# Mutating a nanobody against an Acidobacteriota nucleotidyltransferase domain-containing protein

Target protein: MPAETYEKIVALCRKYRIRELSLFGSRVRGDFNDASDYDFLVDFFPDARIGLFEFSGIQIELQDMLGHRVDLVPKIGLKPIIKNRVLSEAKIIYEG

Starting nanobody: QVQLQESGGGLVQAGGSLRLSCAAAGRTFSITDMGWFRQAPGKEREFVGTMGRDGEYEYYADSVKGRFIISRDNAKNTVYLQMNSLKPEDTAVYYCAAEILGPRTLDYTLYWGQGTQVTVSS

Structure prediction before any mutation:
């Protein structure tokens, strides 16, 4: 990941009170191609009052920064069936 | 509660423009984030754009970026959607929505208007 792009992601995480941002899925496992989506796992500080509209905006900002489709998944929204697999493969890229 | 009423829909030729209005009634308009959505027959409701309560952010779907502009007039409790360079694929019922946040992250309630029809002919 280019340093300039990473700096933008860090600024976004600070702006929206993100506690932890992790990459998971094909981009972490190495079975991706140039067209593959980015899968992010996000956890917010408890005092972050983020609703659906602003959350969708964060996803759009990440897509603009990366030039690929982004799937932004809140940690609290992980289904129990897949939770252990996702958490075991996730790679932390930002901690606030 | 928030009550929303869209207006300004109609028939317009491709390449034309149309301005939708969404009038809000209720105690919380000035503290709500507002959004526009649309639904074509037989399709799921689709995000168009959103604007924060103080204008601190605005986001648009890729399909409308550069053509649609959201604005708001808090004195009139009204949000607008200016639609330019309209295409037949923009044909849909357009809905405005208000978001009331709860005490926690991703704790929200949406209130919807009844919708206004926009038809773009070729």
């Amino acid at each position: 990941m280019p340093a300039e792009t990473y700096e933008k992601i860090v600024a976004l995480c600070r702006k929206y009170r993100i506690r932890e941002l992790s990459l998971f899925g094909s981009r972490v496992r190495g079975d991706f191609n140039d067209a593959s989506d980015y899968d992010f796992l996000v956890d917010f500080f408890p005092d972050a009052r983020i609703g659906l509209f602003e959350f969708s905006g964060i996803q759009i900002e990440l897509q603009d920064m990366l030039g690929h489709r982004v799937d932004l998944v809140p940690k609290i929204g992980l289904k129990p069936i897949i939770k252990n697999r996702v958490l075991s493969e996730a790679k932390i890229i930002y901690e606030g | 509660q928030v009550q929303l009423q869209e207006s300004g829909g109609g028939l317009v030729q491709a390449g034309g423009s149309l301005r939708l209005s969404c009038a809000a009634a209720g105690r919380t308009f000035s503290i709500t984030d507002m959004g526009w959505f649309r639904q074509a027959p037989g399709k799921e409701r689709e995000f168009v754009g959103t604007m924060g309560r103080d204008g601190e952010y605005e986001y648009y779907a890729d399909s409308v970026k550069g053509r649609f502009i959201i604005s708001r007039d808090n004195a009139k409790n009204t949000v607008y959607l200016q639609m330019n360079s309209l295409k037949p694929e923009d044909t849909a019922v357009y809905y405005c929505a208000a978001e009331i946040l709860g005490p926690r992250t991703l704790d929200y309630t949406l209130y919807w208007g009844q919708g206004t029809q926009v038809t773009v002919s070729s």

The site comprised a target loop from Phe45 to Gly51, the helix that follows it, and nearby residues including Phe44 and Pro74. The binder's CDR3 lay along the loop, while its CDR2 and framework faced the helix. Numbering is sequential along each chain, not by an antibody scheme. Binding was never measured, and all structures and effects here came from a structure prediction model.

## CDR3 and the target loop

Once Asp33Ala, Leu101Arg and Gly102Asn were made, the binder was predicted to grip the target far more loosely than the running best, then the starting design. Asp33 in CDR1 had sat near the like-charged target Glu54, while Leu101 had packed on target Arg49 and the Gly102 backbone had hydrogen-bonded to it. No reliable pose emerged. An arginine beside Arg49 may have been repelled, but the three mutations could not be separated.

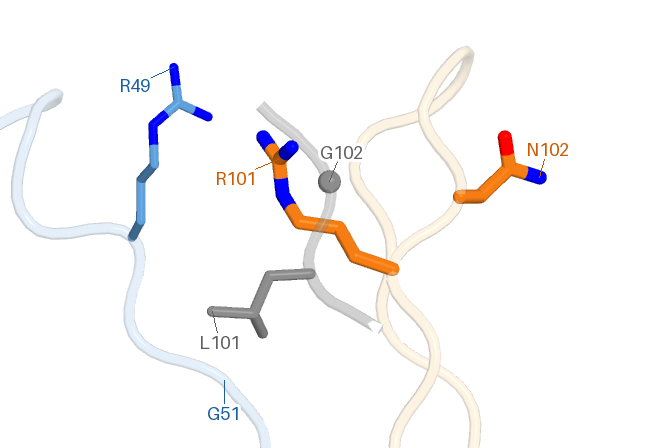
Leu101Arg and Gly102Asn near target Arg49 and Gly51, with old side chains gray, new ones orange and target residues blue. Each close-up shows one of several predicted models, with close polar atoms joined by dashes; a bond that most other predictions lack is treated as absent in the text.

Leu106Ile was worth a look, because it severely impaired predicted binding. Leu106 had rested on target Phe55 and Pro74 and formed a backbone hydrogen bond with target Ile50. Isoleucine, which left the pose uncertain, is equally hydrophobic but branches next to the backbone, so shape was the likely problem.

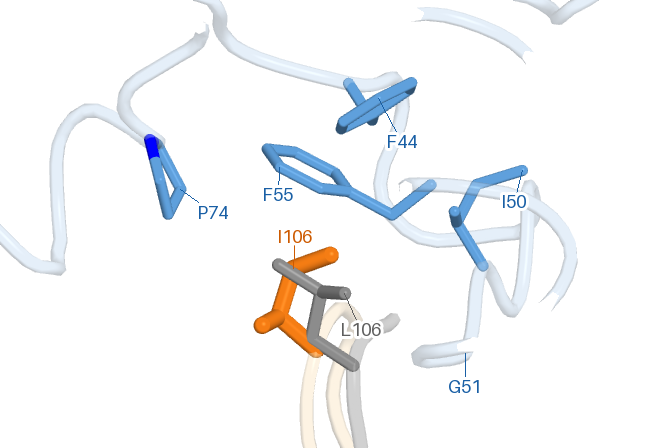
Leu106Ile with target Ile50, Phe55 and Pro74.

With Tyr108Phe, computed binding stayed about where it was. Both rings packed on target Gly51 and Leu52, suggesting that the hydroxyl contributed little. The running best kept its tyrosine.

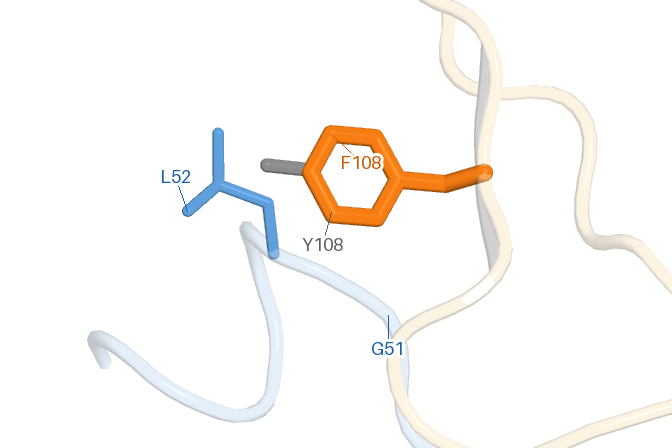
Tyr108Phe beside target Gly51 and Leu52.

The effect of Leu101Phe, Gly102Leu and Thr105Lys on modelled binding was strongly detrimental. Besides the Arg49 contacts of the first two positions, Thr105 had packed on target Phe44 and hydrogen-bonded to the target's Ala48 backbone. The variant had no dependable placement, perhaps because larger side chains crowded the closely fitted loops.

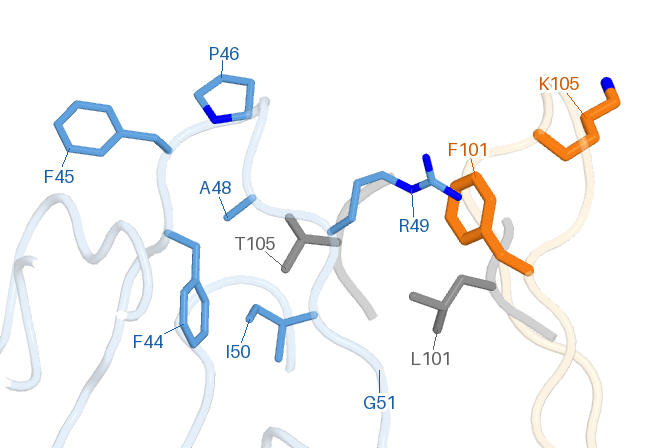
Thr105Lys and Leu101Phe, laid onto the earlier pose, near target Phe44, Ala48 and Arg49.

## Target Phe53 and the middle of CDR3

The Gly35Trp, Tyr57Lys and Ala97Val variant showed far poorer predicted binding. Gly35 in CDR1 and Ala97 in CDR3 had grazed target Phe53, and Tyr57 in CDR2 had packed on target Glu54. Lysine could in principle pair with that glutamate, but no convincing complex formed. Extra bulk at 35 and 97 may have taken the space Phe53 needed.

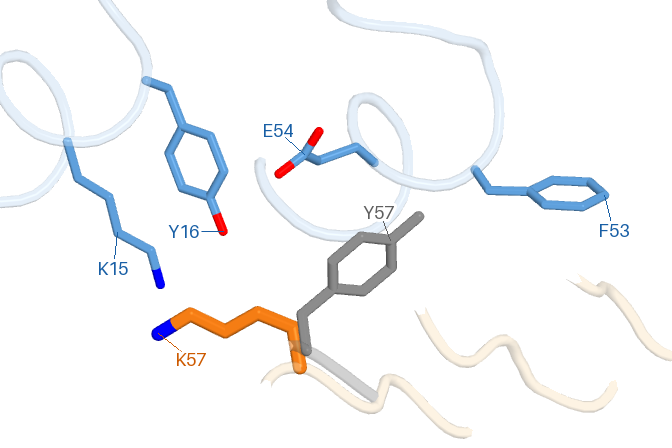
Tyr57Lys, laid onto the earlier pose, near target Lys15, Phe53 and Glu54.

Once Pro103Ala was made, the binder was expected to hold on about as tightly as the running best. Both residues only brushed target Arg49, so proline's rigid ring seemed dispensable. The mutation was not carried forward.

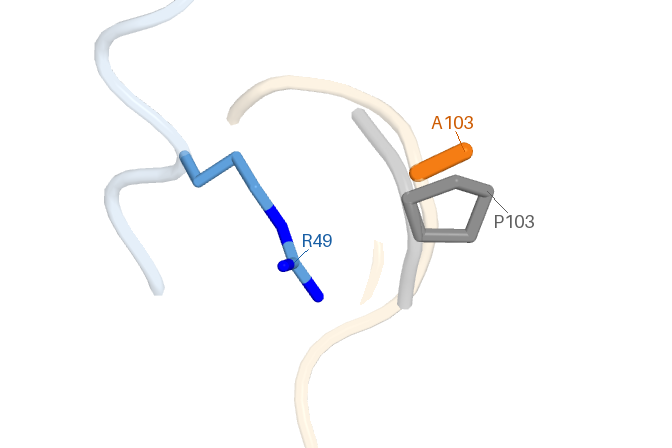
Pro103Ala near target Arg49.

Leu106Trp merited attention because it improved predicted binding, and it became the running best. Tryptophan kept leucine's contacts and extended the packing to target Phe44, Ile50 and Ile76. The neighbouring Thr105 also gained hydrogen bonds to the target backbone at Phe45 and Pro46. The broad, flat ring probably covered this hydrophobic patch more fully than either leucine or isoleucine could.

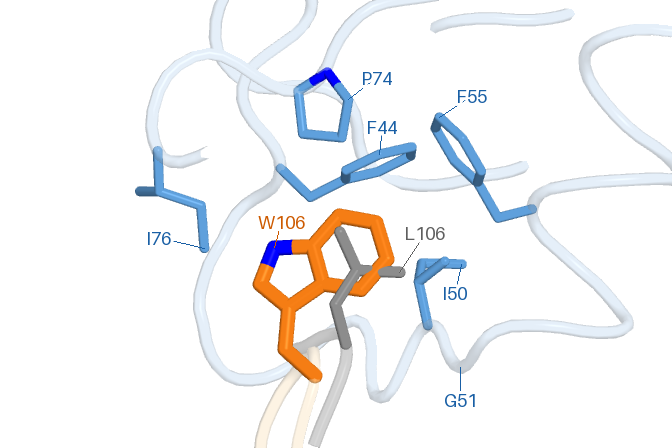
Leu106Trp among target Phe44, Ile50, Phe55, Pro74 and Ile76.

## The start of the target helix

With Thr50Ile, Tyr57Asn and Leu110Arg, modelled binding went down. In CDR2, isoleucine packed on target Phe53 as threonine had, while Asn57 traded packing on target Glu54 for a hydrogen bond to target Lys15. Arg110 in CDR3 kept leucine's contact with Phe53 and added target Leu52. Placing a charge against those hydrophobic residues may have been costly, as may the renewed approach of binder Asp33 to Glu54.

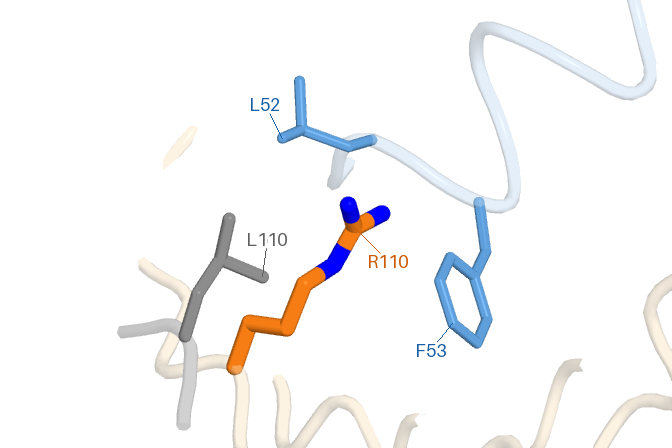
Leu110Arg against target Leu52 and Phe53.

The effect of Asp33Gly on predicted binding was favorable, and this variant became the running best. Aspartate and glycine alike made only glancing contact with target Phe53, but binder Tyr57 now packed on it. Removing an acid from the neighbourhood of target Glu54, or freeing room, may have helped, though the direct contacts explained little.

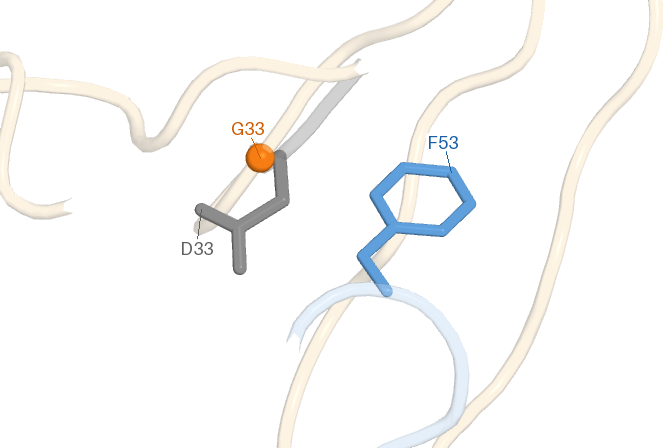
Asp33Gly beside target Phe53.

The Tyr57Asn variant showed essentially unchanged computed binding and was not kept. Packing on target Phe53 and Glu54 gave way to a hydrogen bond with target Lys15. Binder Arg53 gained a salt bridge to Glu54 but also approached the like-charged target Arg49, so gains and losses may have cancelled. This neutral result hinted that the earlier drop involving Asn57 came from its companion mutations.

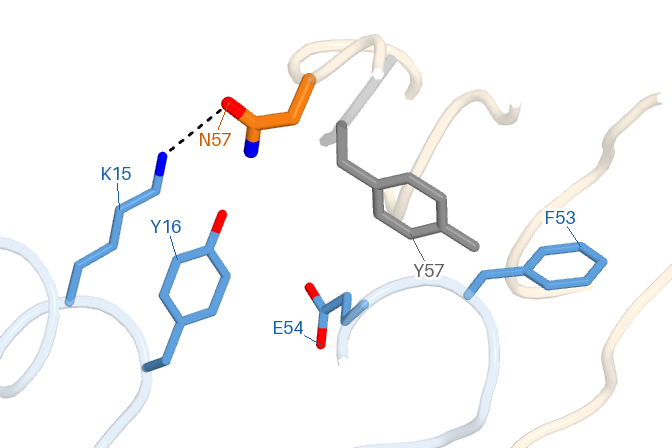
Tyr57Asn near target Lys15, Phe53 and Glu54.

## Along the length of CDR3

Once Leu101Met, Arg104Val and Thr105Gly were made, the predicted grip was far looser than that of the running best. Met101 spread its packing from target Arg49 to Ile50 and Gly51 but lost a backbone hydrogen bond to Arg49. Val104 gave up arginine's faint contacts. Gly105 merely skimmed target Ala48, whereas threonine had packed on target Phe44, Pro46 and Ile50 and hydrogen-bonded along the loop. Binder Trp106 also lost its backbone bond to Ile50, suggesting that the two loops had loosened from each other.

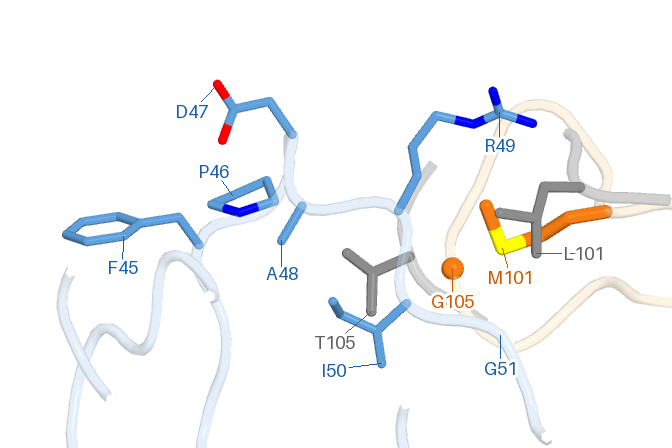
Thr105Gly and Leu101Met along the target loop from Phe45 to Gly51.

Gly33Ala, Trp106Gly and Leu110Thr were instructive, because together they sharply impaired modelled binding. No trustworthy pose remained. Gly33 had only grazed target Phe53, but Leu110 had packed on it, and Trp106 had covered the patch around target Phe55. Losing that large ring was a plausible cause, though it was not isolated.

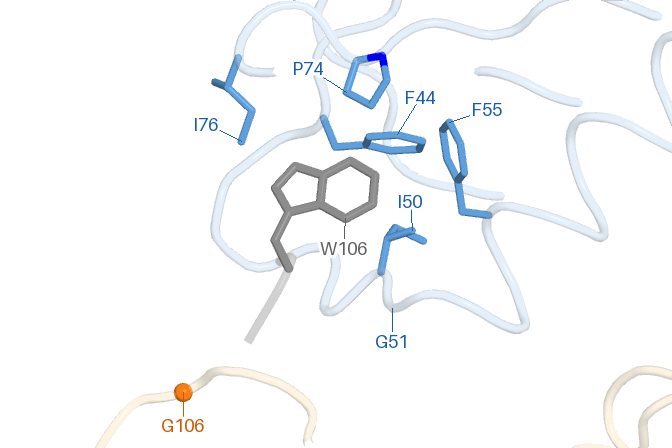
Trp106Gly, laid onto the earlier pose, with target Phe44, Ile50, Phe55 and Pro74.

With Leu101Ile, Thr105Ile and Leu110Asp, predicted binding fell steeply. Ile101 preserved the contacts with target Arg49. Ile105 lacked threonine's hydroxyl but packed along the target loop, with backbone bonds to Pro46 and Ala48. Asp110 lost leucine's packing on target Phe53 and scarcely reached target Leu52, and binder Trp106 again lost its backbone bond. A short, charged side chain probably suited that hydrophobic surface poorly, although the isoleucines could have contributed.

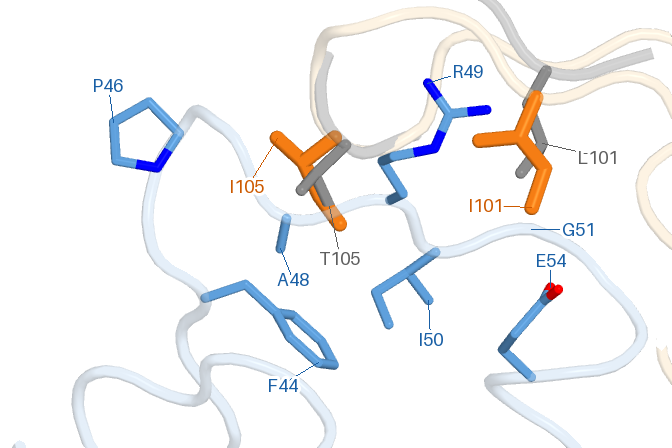
Thr105Ile and Leu101Ile near target Phe44, Pro46, Ala48 and Arg49.

The computed effect of Thr50Arg, Arg104Ala and Trp106Gln on binding was highly detrimental, with no well-defined complex. Arg104 had been peripheral, but binder Thr50 had packed on target Phe53 and Trp106 on the patch around target Phe55. Charged or polar replacements presumably matched those nonpolar surfaces badly.

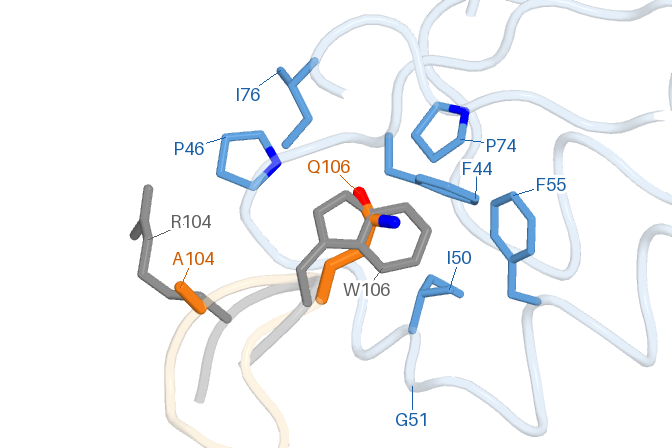
Trp106Gln and Arg104Ala, laid onto the earlier pose, near target Phe44, Pro46, Ile50 and Phe55.

The Tyr108His variant showed poorer predicted binding. Histidine still packed on target Gly51 but no longer on Leu52. Since phenylalanine had kept both contacts at no apparent cost, this position seemed to need a larger, less polar ring than histidine's.

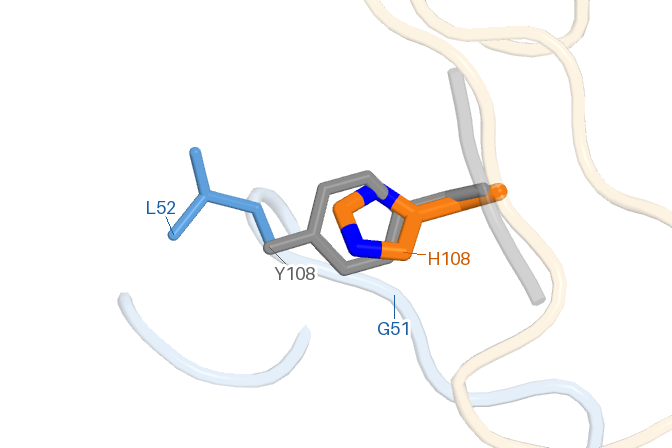
Tyr108His beside target Gly51 and Leu52.

## CDR2 on the helix, CDR3 on the loop

Once Tyr57Asn, Tyr59His and Thr105Val were made, the binder was predicted to grip more tightly than the running best, and this variant replaced it. Asn57 left target Phe53 and Glu54 and only brushed target Lys15. His59 in CDR2 lost tyrosine's hydrogen bond to target Tyr16, kept its contacts with target Gly57 and Glu61, and added packing on target Ile60. Val105 gave up threonine's side-chain hydrogen bonds but kept its packing and its backbone bond to target Pro46, and gained both kinds of contact with target Ala48.

Because Tyr57Asn alone had been neutral, the gain plausibly came from 59, 105 or the combination. Isoleucine at 105 had made the same contacts in a much poorer variant, so those contacts alone did not explain it.

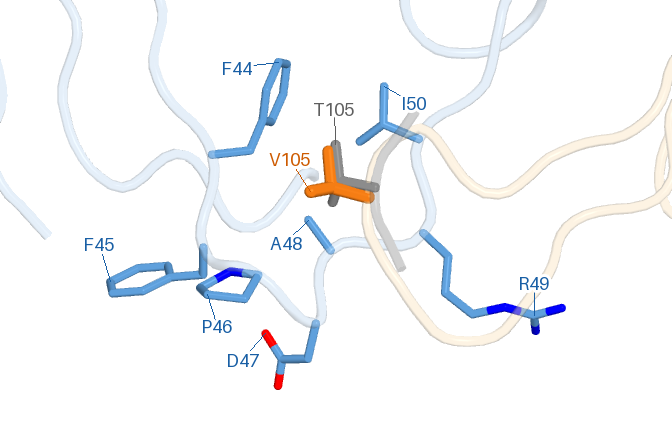
Thr105Val against target Phe44, Pro46, Ala48 and Ile50.

## What the target wants

The best design overall carried Asp33Gly, Tyr57Asn, Tyr59His, Thr105Val and Leu106Trp. It had a confidently modelled interface and far better predicted binding than the start.

Final nanobody: QVQLQESGGGLVQAGGSLRLSCAAAGRTFSITGMGWFRQAPGKEREFVGTMGRDGENEHYADSVKGRFIISRDNAKNTVYLQMNSLKPEDTAVYYCAAEILGPRVWDYTLYWGQGTQVTVSS

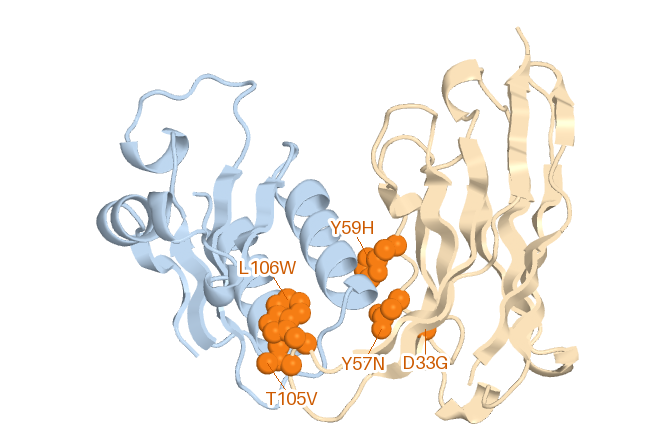
The final complex, with the target pale blue, the binder pale orange and the side chains that differ from the start as orange spheres.

The predictions favored a CDR3 hydrogen-bonded through its backbone to the target loop, with tryptophan at 106 covering target Phe44, Ile50, Phe55 and Pro74. They supported threonine or valine at 105, tyrosine or phenylalanine at 108, and glycine over aspartate at 33. Target Phe53 sat among binder Phe37, Thr50, Ala97, Glu99 and Leu110, with Glu99 also bonding to the target backbone. Farther along the helix, binder His59 met target Glu61, and binder Lys65 formed a salt bridge with target Asp64. Positions 57 and 103 tolerated the single changes tried.

The predictions disfavored isoleucine at 106 and histidine at 108. Less certainly, since these changes came in groups, they argued against small or polar residues at 106, charge at 50 or 110, added bulk at 35 or 97, and replacing Leu101 or Gly102.